# Substitutions in a nanobody against a peptidyl-prolyl isomerase

The target is a peptidyl-prolyl cis-trans isomerase from Actinomycetota, possibly a single domain of the protein. The binder is a 113-residue nanobody. All structures and binding outcomes here are computed, and none comes from an assay.

Target sequence: MEAVSATSGQKPEIEFPDGPPPADLVITDLVVGDGAEAVPGGTVEVHYVGVEFDTGDEFDSSWGRGESIEFPLRGLIQGWQDGIPGMRVGGRRQLVIPPEQAYGPAGGGHRLSGKTLIFVIDLLATR

Starting nanobody: DVQLQASGGGSVQAGGSLRLSCVASQNLENFYHLGWYRQVPGSQRERVALITFLADFYAGSVEGRFTISRDNAKNSIYLQMNNLKPEDSAVYYCRAQGKEDYWGQGTQVTVSS

Folding the sequences together gives this model.
Amino acid sequence: MEAVSATSGQKPEIEFPDGPPPADLVITDLVVGDGAEAVPGGTVEVHYVGVEFDTGDEFDSSWGRGESIEFPLRGLIQGWQDGIPGMRVGGRRQLVIPPEQAYGPAGGGHRLSGKTLIFVIDLLATR
Amino acid sequence: DVQLQASGGGSVQAGGSLRLSCVASQNLENFYHLGWYRQVPGSQRERVALITFLADFYAGSVEGRFTISRDNAKNSIYLQMNNLKPEDSAVYYCRAQGKEDYWGQGTQVTVSS
């Protein structure tokens, strides 16, 4: 009998690291899952929340309605493409993503250009 | 308070196209998700397409046939529906979700064989 380990089903509270934003992508497993492994170029079904590193302001989340979303990794920002593979279903992973792997340098026209972003991601399924 | 006004529904033969529009009373740039949902009488409202900060999402039943888009200058969200099938018949609702959650009034799409 295969045990399916689910994340808590609760929107996480994000804890910020001390000091300035990291220069490179930082990957931290908050919960290590025991299910299928996400692979580069795969498709992931997630709950997630994103906040700006500097302000703590939330800019995106799937948690508001409890409705997860399925995304192909290839269409997502580089920090997700680099940071999600290796994550297992049932896991919760934090990514601290520098602008170069998110929405680019300051002045780029996107609302999040120049921003370091923190995501906490629950992997619910992958294929 | 944000008001959403959906339009563009109508009757069309199978294989045809329709374009739905949703005009918001305010700027859409700060919403987390902008989307279209549909409902057939007696069923729950189902998610059809979303724009998120990460990527666009499409329900499997419409992928390749429908395209969601936005025009921030017009405070508008669109759904281009191509190669329509009778099973696409439903009331279509637009939605803007952020800290608050706003729905448009529905627009009826009817696809005949």

Numbering runs sequentially along each chain and follows no antibody scheme.

The target's site has a hydrophobic pocket lined by Tyr48, Phe71, Leu76, Ile77, Trp80 and Phe119. Nearby are a largely polar stretch from Glu58 to Ser62, a loop carrying Arg65 and Glu67, and a strand bearing Ile69. The starting nanobody places CDR2 at the pocket and CDR1 against the polar stretch, while its framework and CDR3 meet the charged loop. Each mutant is made from the working design, the best so far, and compared with it.

## G98R

With G98R applied, predicted binding to the target is reduced. Neither glycine nor arginine makes a lasting target contact from this CDR3 position, and the binder's Tyr37 gains a hydrogen bond to target Glu67. The contacts do not explain the loss, though the loop may rely on glycine's flexibility. Gly98 stays.

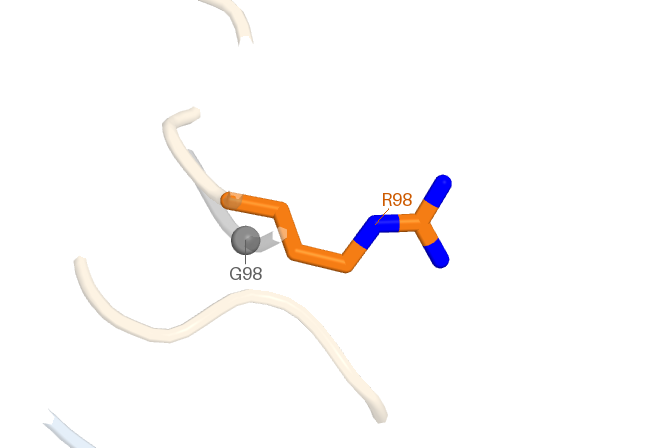
G98R has no target residue near enough to draw; close-ups show the old side chain in gray, the new one in orange and target residues in blue. Each close-up shows one of several predicted models, with close polar atoms joined by dashes; the description keeps to bonds found in a majority of the models.

## D56I

In the D56I mutant, interaction with the target is predicted to be disfavoured. This CDR2 position has no stable contact with the target before or after the substitution. Any cost is presumably indirect, perhaps through the shape of the loop, and Asp56 is kept.

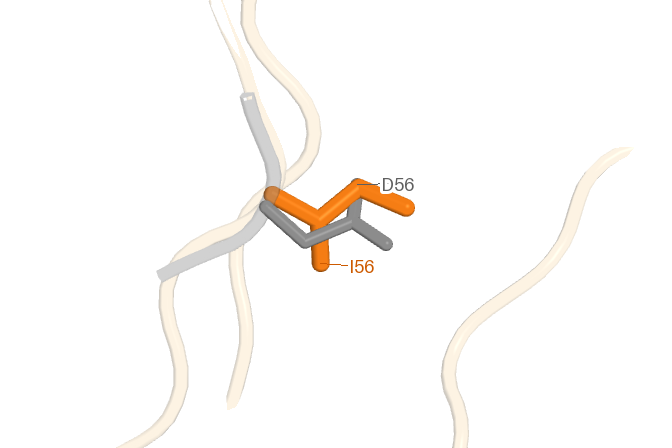
D56I, with no target residue close enough to show.

## A55G

Given A55G, the mutant is expected to roughly equal the working design. The binder's Ala55 rests against target Phe71, whereas glycine only grazes Phe71 and Leu76. Elsewhere, binder Arg95 forms a salt bridge with target Glu67. The methyl group appears dispensable, but removing it brings no advantage, so alanine remains.

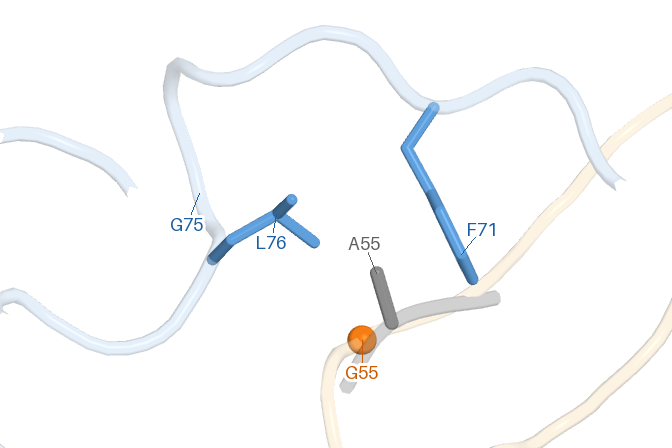
A55G beside target Phe71, Gly75 and Leu76.

## L50G

Predicted binding after L50G is far weaker. The binder's Leu50 only brushes target Ile69, yet the glycine mutant yields no reliable bound arrangement. So light a contact hardly accounts for this, and leucine may instead support the nanobody's own binding surface. It is retained.

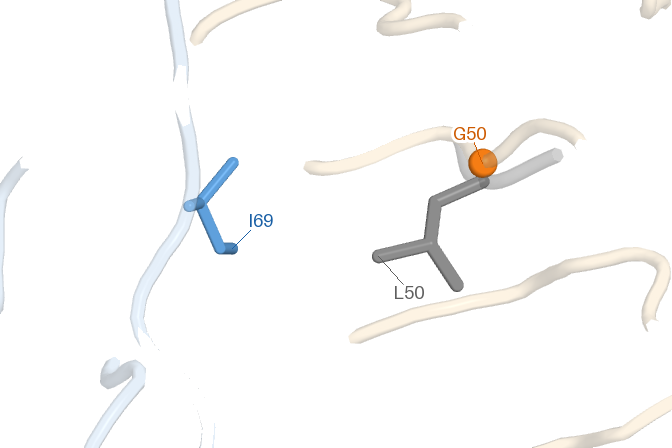
L50G near target Ile69.

## L54I

With L54I applied, predicted binding is about maintained. Isoleucine lies against the same target residues as leucine: Tyr48, Phe71, Trp80 and Phe119. The binder's His33 also gains a hydrogen bond to the backbone of target Ser61. The aromatic pocket seems to accept either isomer, and the working design keeps leucine.

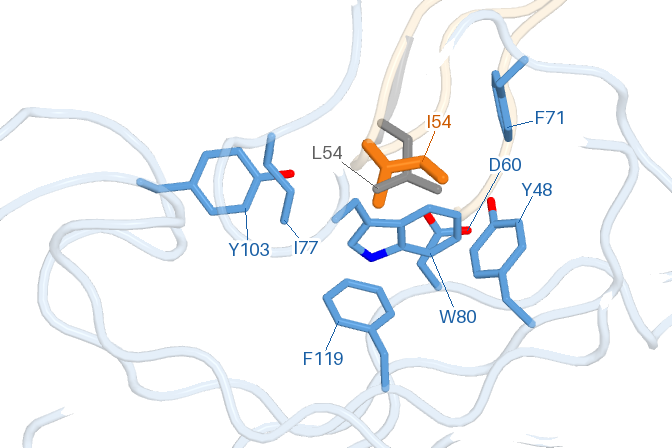
L54I among target Tyr48, Phe71, Trp80 and Phe119.

## F57H

In the F57H mutant, the modelled interaction is largely unaffected. Histidine preserves the packing of the binder's Phe57 on target Ile69 and also reaches Glu70. Binder Tyr37 gains a hydrogen bond to target Glu67, and binder Asp101 a salt bridge with target Arg65, without net benefit. A more polar ring is apparently tolerated here, but Phe57 stays.

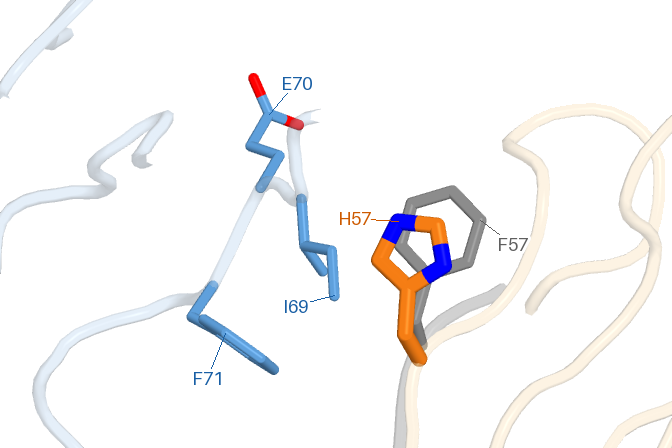
F57H alongside target Ile69, Glu70 and Phe71.

## Y32N

Given Y32N, the mutant is expected to fall short of the working design. In CDR1, Tyr32 lies along target Glu58, Phe59, Asp60 and Ser61 and hydrogen-bonds to Glu58. Asparagine keeps only the packing on Asp60, probably because it lacks the ring's reach and breadth. A new salt bridge from binder Arg95 to target Glu67 does not compensate, and tyrosine is kept.

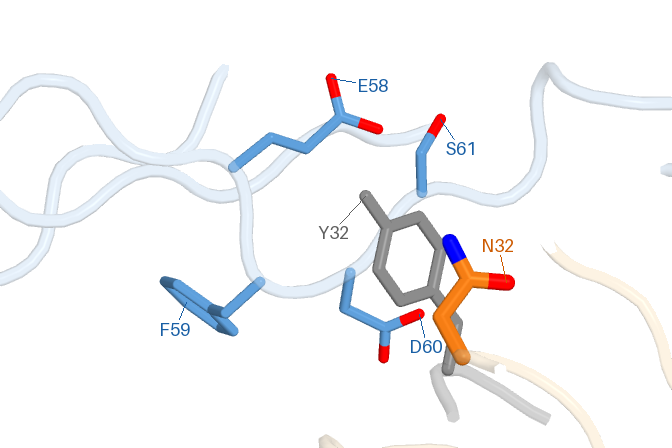
Y32N against target Glu58, Phe59, Asp60 and Ser61.

## Y32R

Binding after Y32R is computed to be much weaker. Arginine might seem a natural partner for the target's Glu58 and Asp60, but the model cannot place this mutant with confidence. The likely lesson is that opposite charge does not replace a flat ring and its hydroxyl along this stretch. Tyr32 remains.

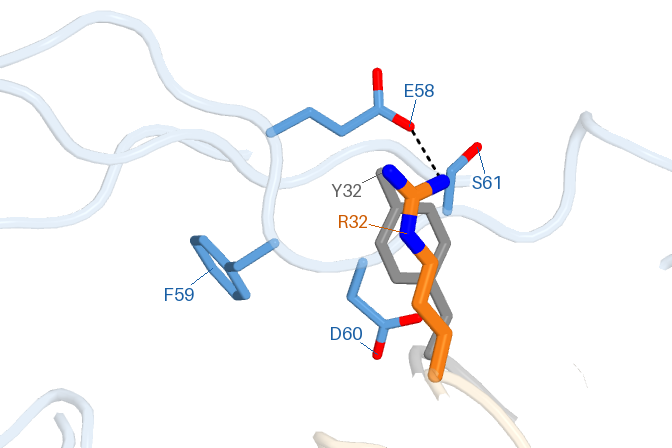
Y32R with target residues Glu58 to Ser61.

## L54W

With L54W applied, predicted binding is sharply reduced. Leucine fits among target Tyr48, Phe71, Trp80 and Phe119, while tryptophan leaves no dependable model of the complex. The pocket is aromatic, but it probably has no room for a rigid indole. The substitution is dropped.

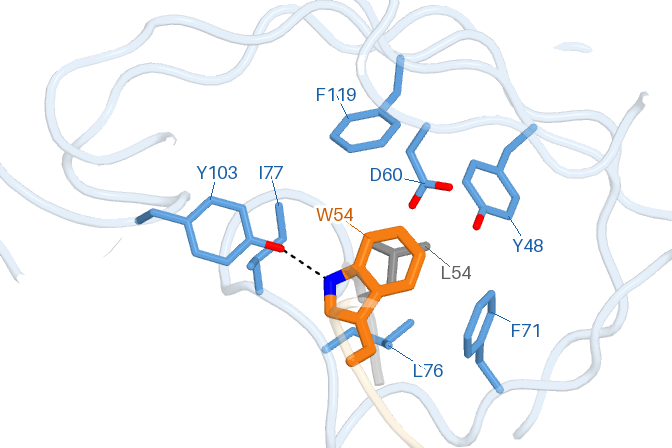
L54W with target Tyr48, Phe71, Leu76, Ile77 and Phe119.

## L50D

In the L50D mutant, interaction is predicted to be strongly disfavoured. The binder's light touch on target Ile69 gives way to an uncertain docking, as with glycine. Since removing the side chain and charging it both fare badly, hydrophobic bulk seems to matter here. Leu50 stays.

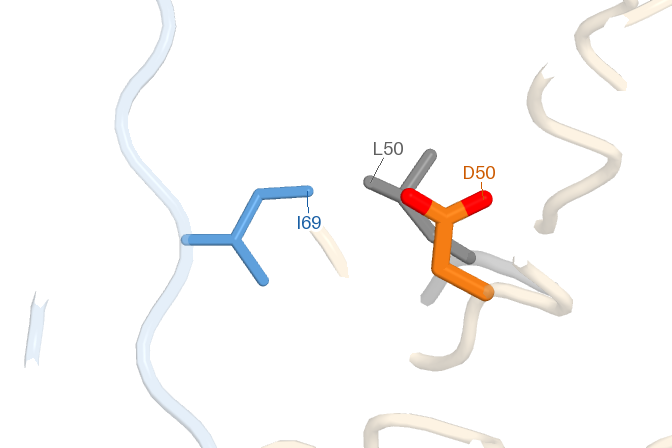
L50D next to target Ile69.

## N30E

Given N30E, the mutant is expected to bind less well than the working design. The binder's Asn30 skims target Arg111, but glutamate forms no steady contact, despite the opposite charge nearby. Binder Tyr37 gains a hydrogen bond and Arg95 a salt bridge, both with target Glu67. These changes do not clearly explain the decline, and Asn30 is retained.

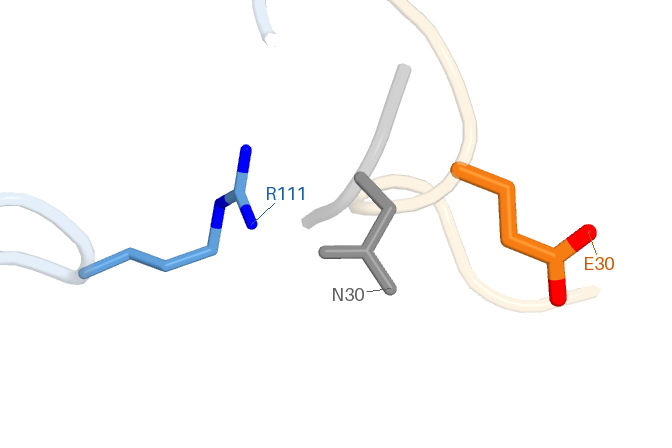
N30E near target Arg111.

## H33K

Predicted binding after H33K is far weaker. The binder's His33 hydrogen-bonds to target Tyr48 and Asp60, and with lysine no convincing complex emerges. A compact imidazole can bridge partners in a fixed geometry, which a long, flexible amine probably cannot reproduce. His33 is kept.

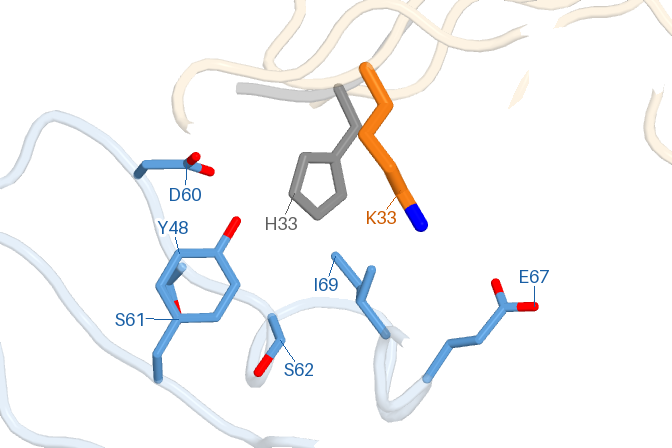
H33K with target Tyr48, Asp60, Ser61 and Glu67.

## L54V

With L54V applied, predicted binding is greatly enhanced. Valine keeps leucine's packing on target Tyr48, Phe71, Trp80 and Phe119, adds Leu76, and forms a backbone-to-backbone hydrogen bond with Ile77. Elsewhere, binder Ala55 reaches target Leu76, binder His33 bonds to the backbone of target Ser61, and binder Asp101 forms a salt bridge with target Arg65.

The shorter side chain plausibly lets CDR2 settle closer, bringing its backbone within bonding distance. Branching at the beta carbon cannot be the whole reason, since isoleucine shares it and gives no gain. A size limit also fits the result with tryptophan. This mutant becomes the working design.

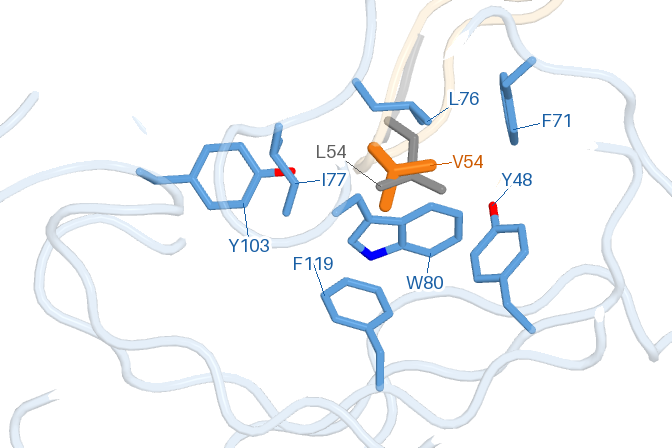
L54V among target Tyr48, Phe71, Leu76, Ile77, Trp80 and Phe119.

## Y32S

In the Y32S mutant, the modelled interaction is strongly disfavoured. Serine touches only target Asp60, giving up tyrosine's hydrogen bond to Glu58 and its packing on Glu58, Phe59 and Ser61. New packing of binder Arg95 and Asp101 on target Arg65 does not make up for this. A hydroxyl without the ring appears insufficient, so Tyr32 stays.

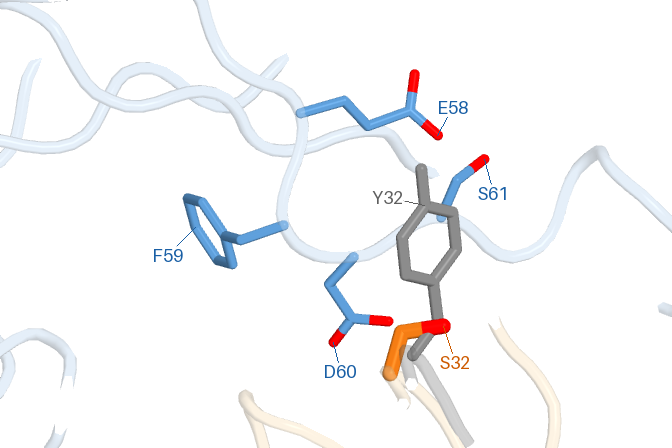
Y32S facing target Glu58, Phe59, Asp60 and Ser61.

## A55D

Given A55D, the mutant is expected to fall far short of the working design. Aspartate contacts target Phe71 and Leu76, just as alanine now does. The penalty probably comes from pressing a larger, charged group against a hydrophobic surface, where it sheds water without gaining a partner. Ala55 is retained.

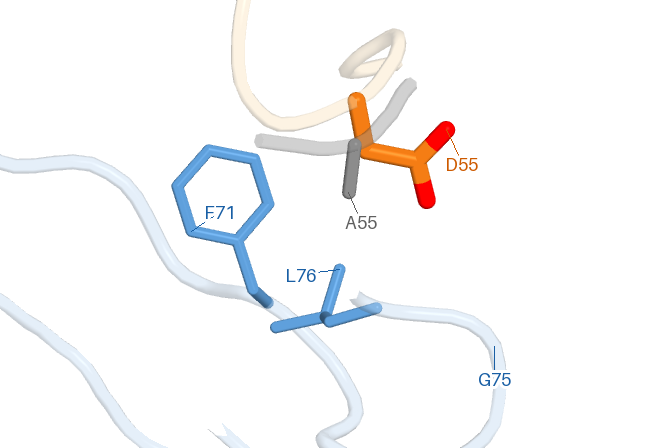
A55D against target Phe71, Gly75 and Leu76.

## T52Y

Binding after T52Y is predicted to be much weaker. The binder's Thr52 sits just within reach of target Tyr48, Asp60, Ile69 and Phe71, and the tyrosine mutant finds no well-defined placement. Light contacts on several sides may indicate an enclosed space too small for a ring. Threonine stays.

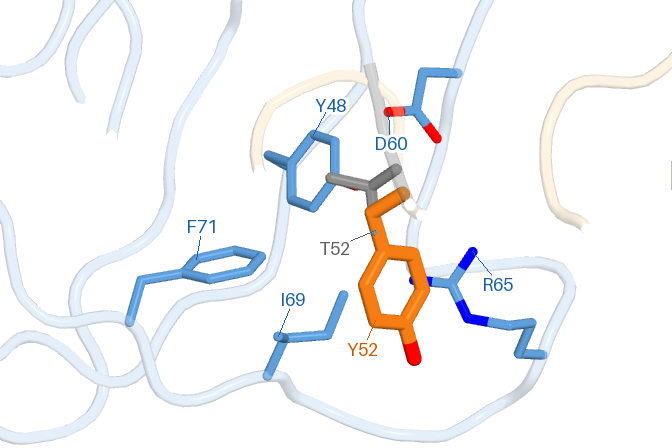
T52Y amid target Tyr48, Asp60, Arg65, Ile69 and Phe71.

## F53S

With F53S applied, predicted binding is enhanced. The binder's Phe53 lies against target Phe59, Asp60, His110, Arg111 and Leu112, while its backbone hydrogen-bonds to Asp60 and Tyr103. Serine loses the packing on His110, Arg111 and Leu112, keeps the rest, and adds a side-chain hydrogen bond to Asp60.

Elsewhere, binder Glu29 gains a backbone hydrogen bond to target Arg111, and Val54 gains packing on target Ile77 while losing it on Tyr48. Binder His33 gives up its bond to the target's Ser61 backbone. A small donor seems to suit Asp60 better than a bulky ring does, even at the cost of some packing. Ser53 joins Val54 in the working design.

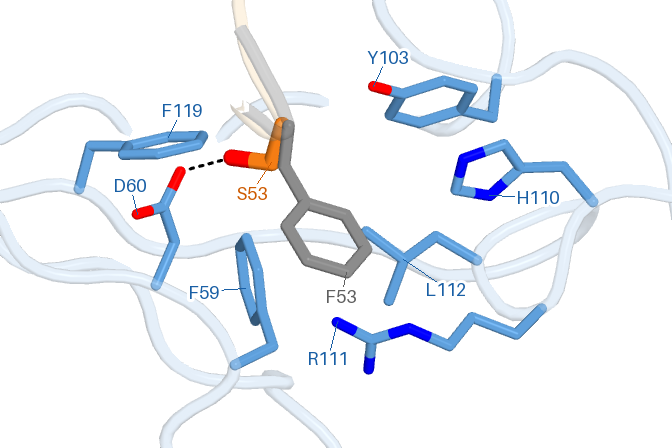
F53S with target Phe59, Asp60, Tyr103, His110, Arg111 and Leu112.

## D56S

In the D56S mutant, interaction is predicted to be heavily disfavoured. Both aspartate and serine make only marginal contact with target Phe71. Binder Glu29 trades its backbone hydrogen bond to target Arg111 for simple packing, which hardly explains so large a drop. Together with the isoleucine result, this suggests that Asp56 helps shape CDR2, and it is kept.

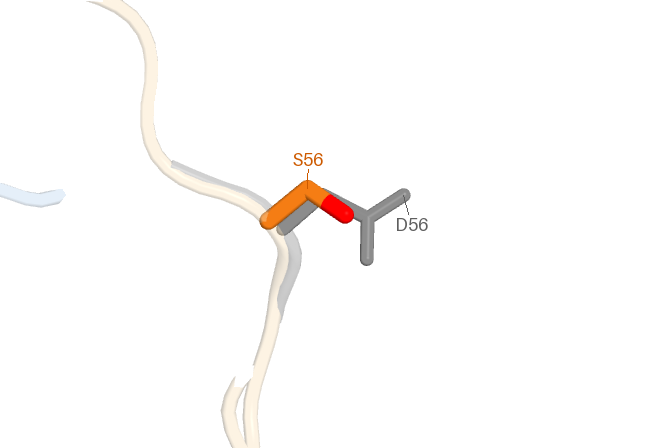
D56S, with no target residue within drawing distance.

## A55T

Given A55T, the mutant is expected to bind far less well than the working design. Threonine retains alanine's packing on target Phe71 and Leu76 and adds a hydrogen bond to the Gly75 backbone. However, binder Phe57 loses target Ile69, and binder Glu29 only packs on target Arg111 instead of bonding to it. The extra bulk may displace the loop, consistent with glycine being tolerated and aspartate not. Ala55 stays.

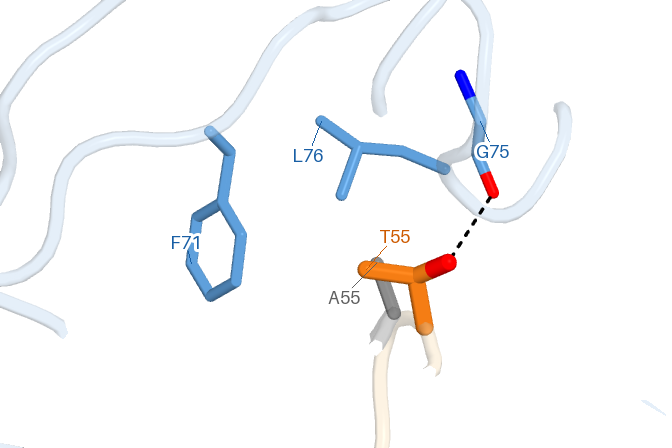
A55T beside target Phe71, Gly75 and Leu76.

## The final design

The best design overall carries L54V and F53S. It is predicted to bind far better than the starting nanobody, and its interface is modelled with confidence.

Final sequence: DVQLQASGGGSVQAGGSLRLSCVASQNLENFYHLGWYRQVPGSQRERVALITSVADFYAGSVEGRFTISRDNAKNSIYLQMNNLKPEDSAVYYCRAQGKEDYWGQGTQVTVSS

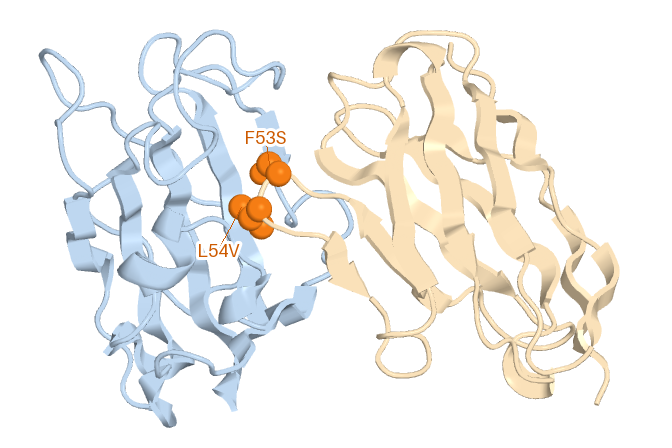
The whole final complex, with the target in pale blue, the binder in pale orange and the side chains that differ from the start as orange spheres.

## What this target wants from a binder

The predictions favour small side chains at the tip of CDR2. Binder position 54 does best with valine, which packs on target Phe71, Leu76, Ile77, Trp80 and Phe119 while its backbone bonds to Ile77. Position 53 prefers serine to phenylalanine, with hydrogen bonds to target Asp60 and Tyr103. Position 55 should be no larger than alanine, and position 57 accepts either phenylalanine or histidine against target Ile69.

In CDR1, the predictions favour Tyr32 along the target's Glu58 to Ser61 stretch, and His33 between target Tyr48 and Asp60. Binder Arg47 and Asp101 form salt bridges with target Glu67 and Arg65 respectively, though neither is tested by substitution. Leu50, Thr52, Asp56, Asn30 and Gly98 of the binder are best left in place despite having little or no target contact.

The models argue against large rings at binder positions 52 and 54, acidic residues at 50 and 55, and charges introduced at 30, 32 or 33 simply because the target carries an opposite charge nearby. An added hydrogen bond or salt bridge is not enough by itself, since several mutants gain one with no improvement in predicted binding.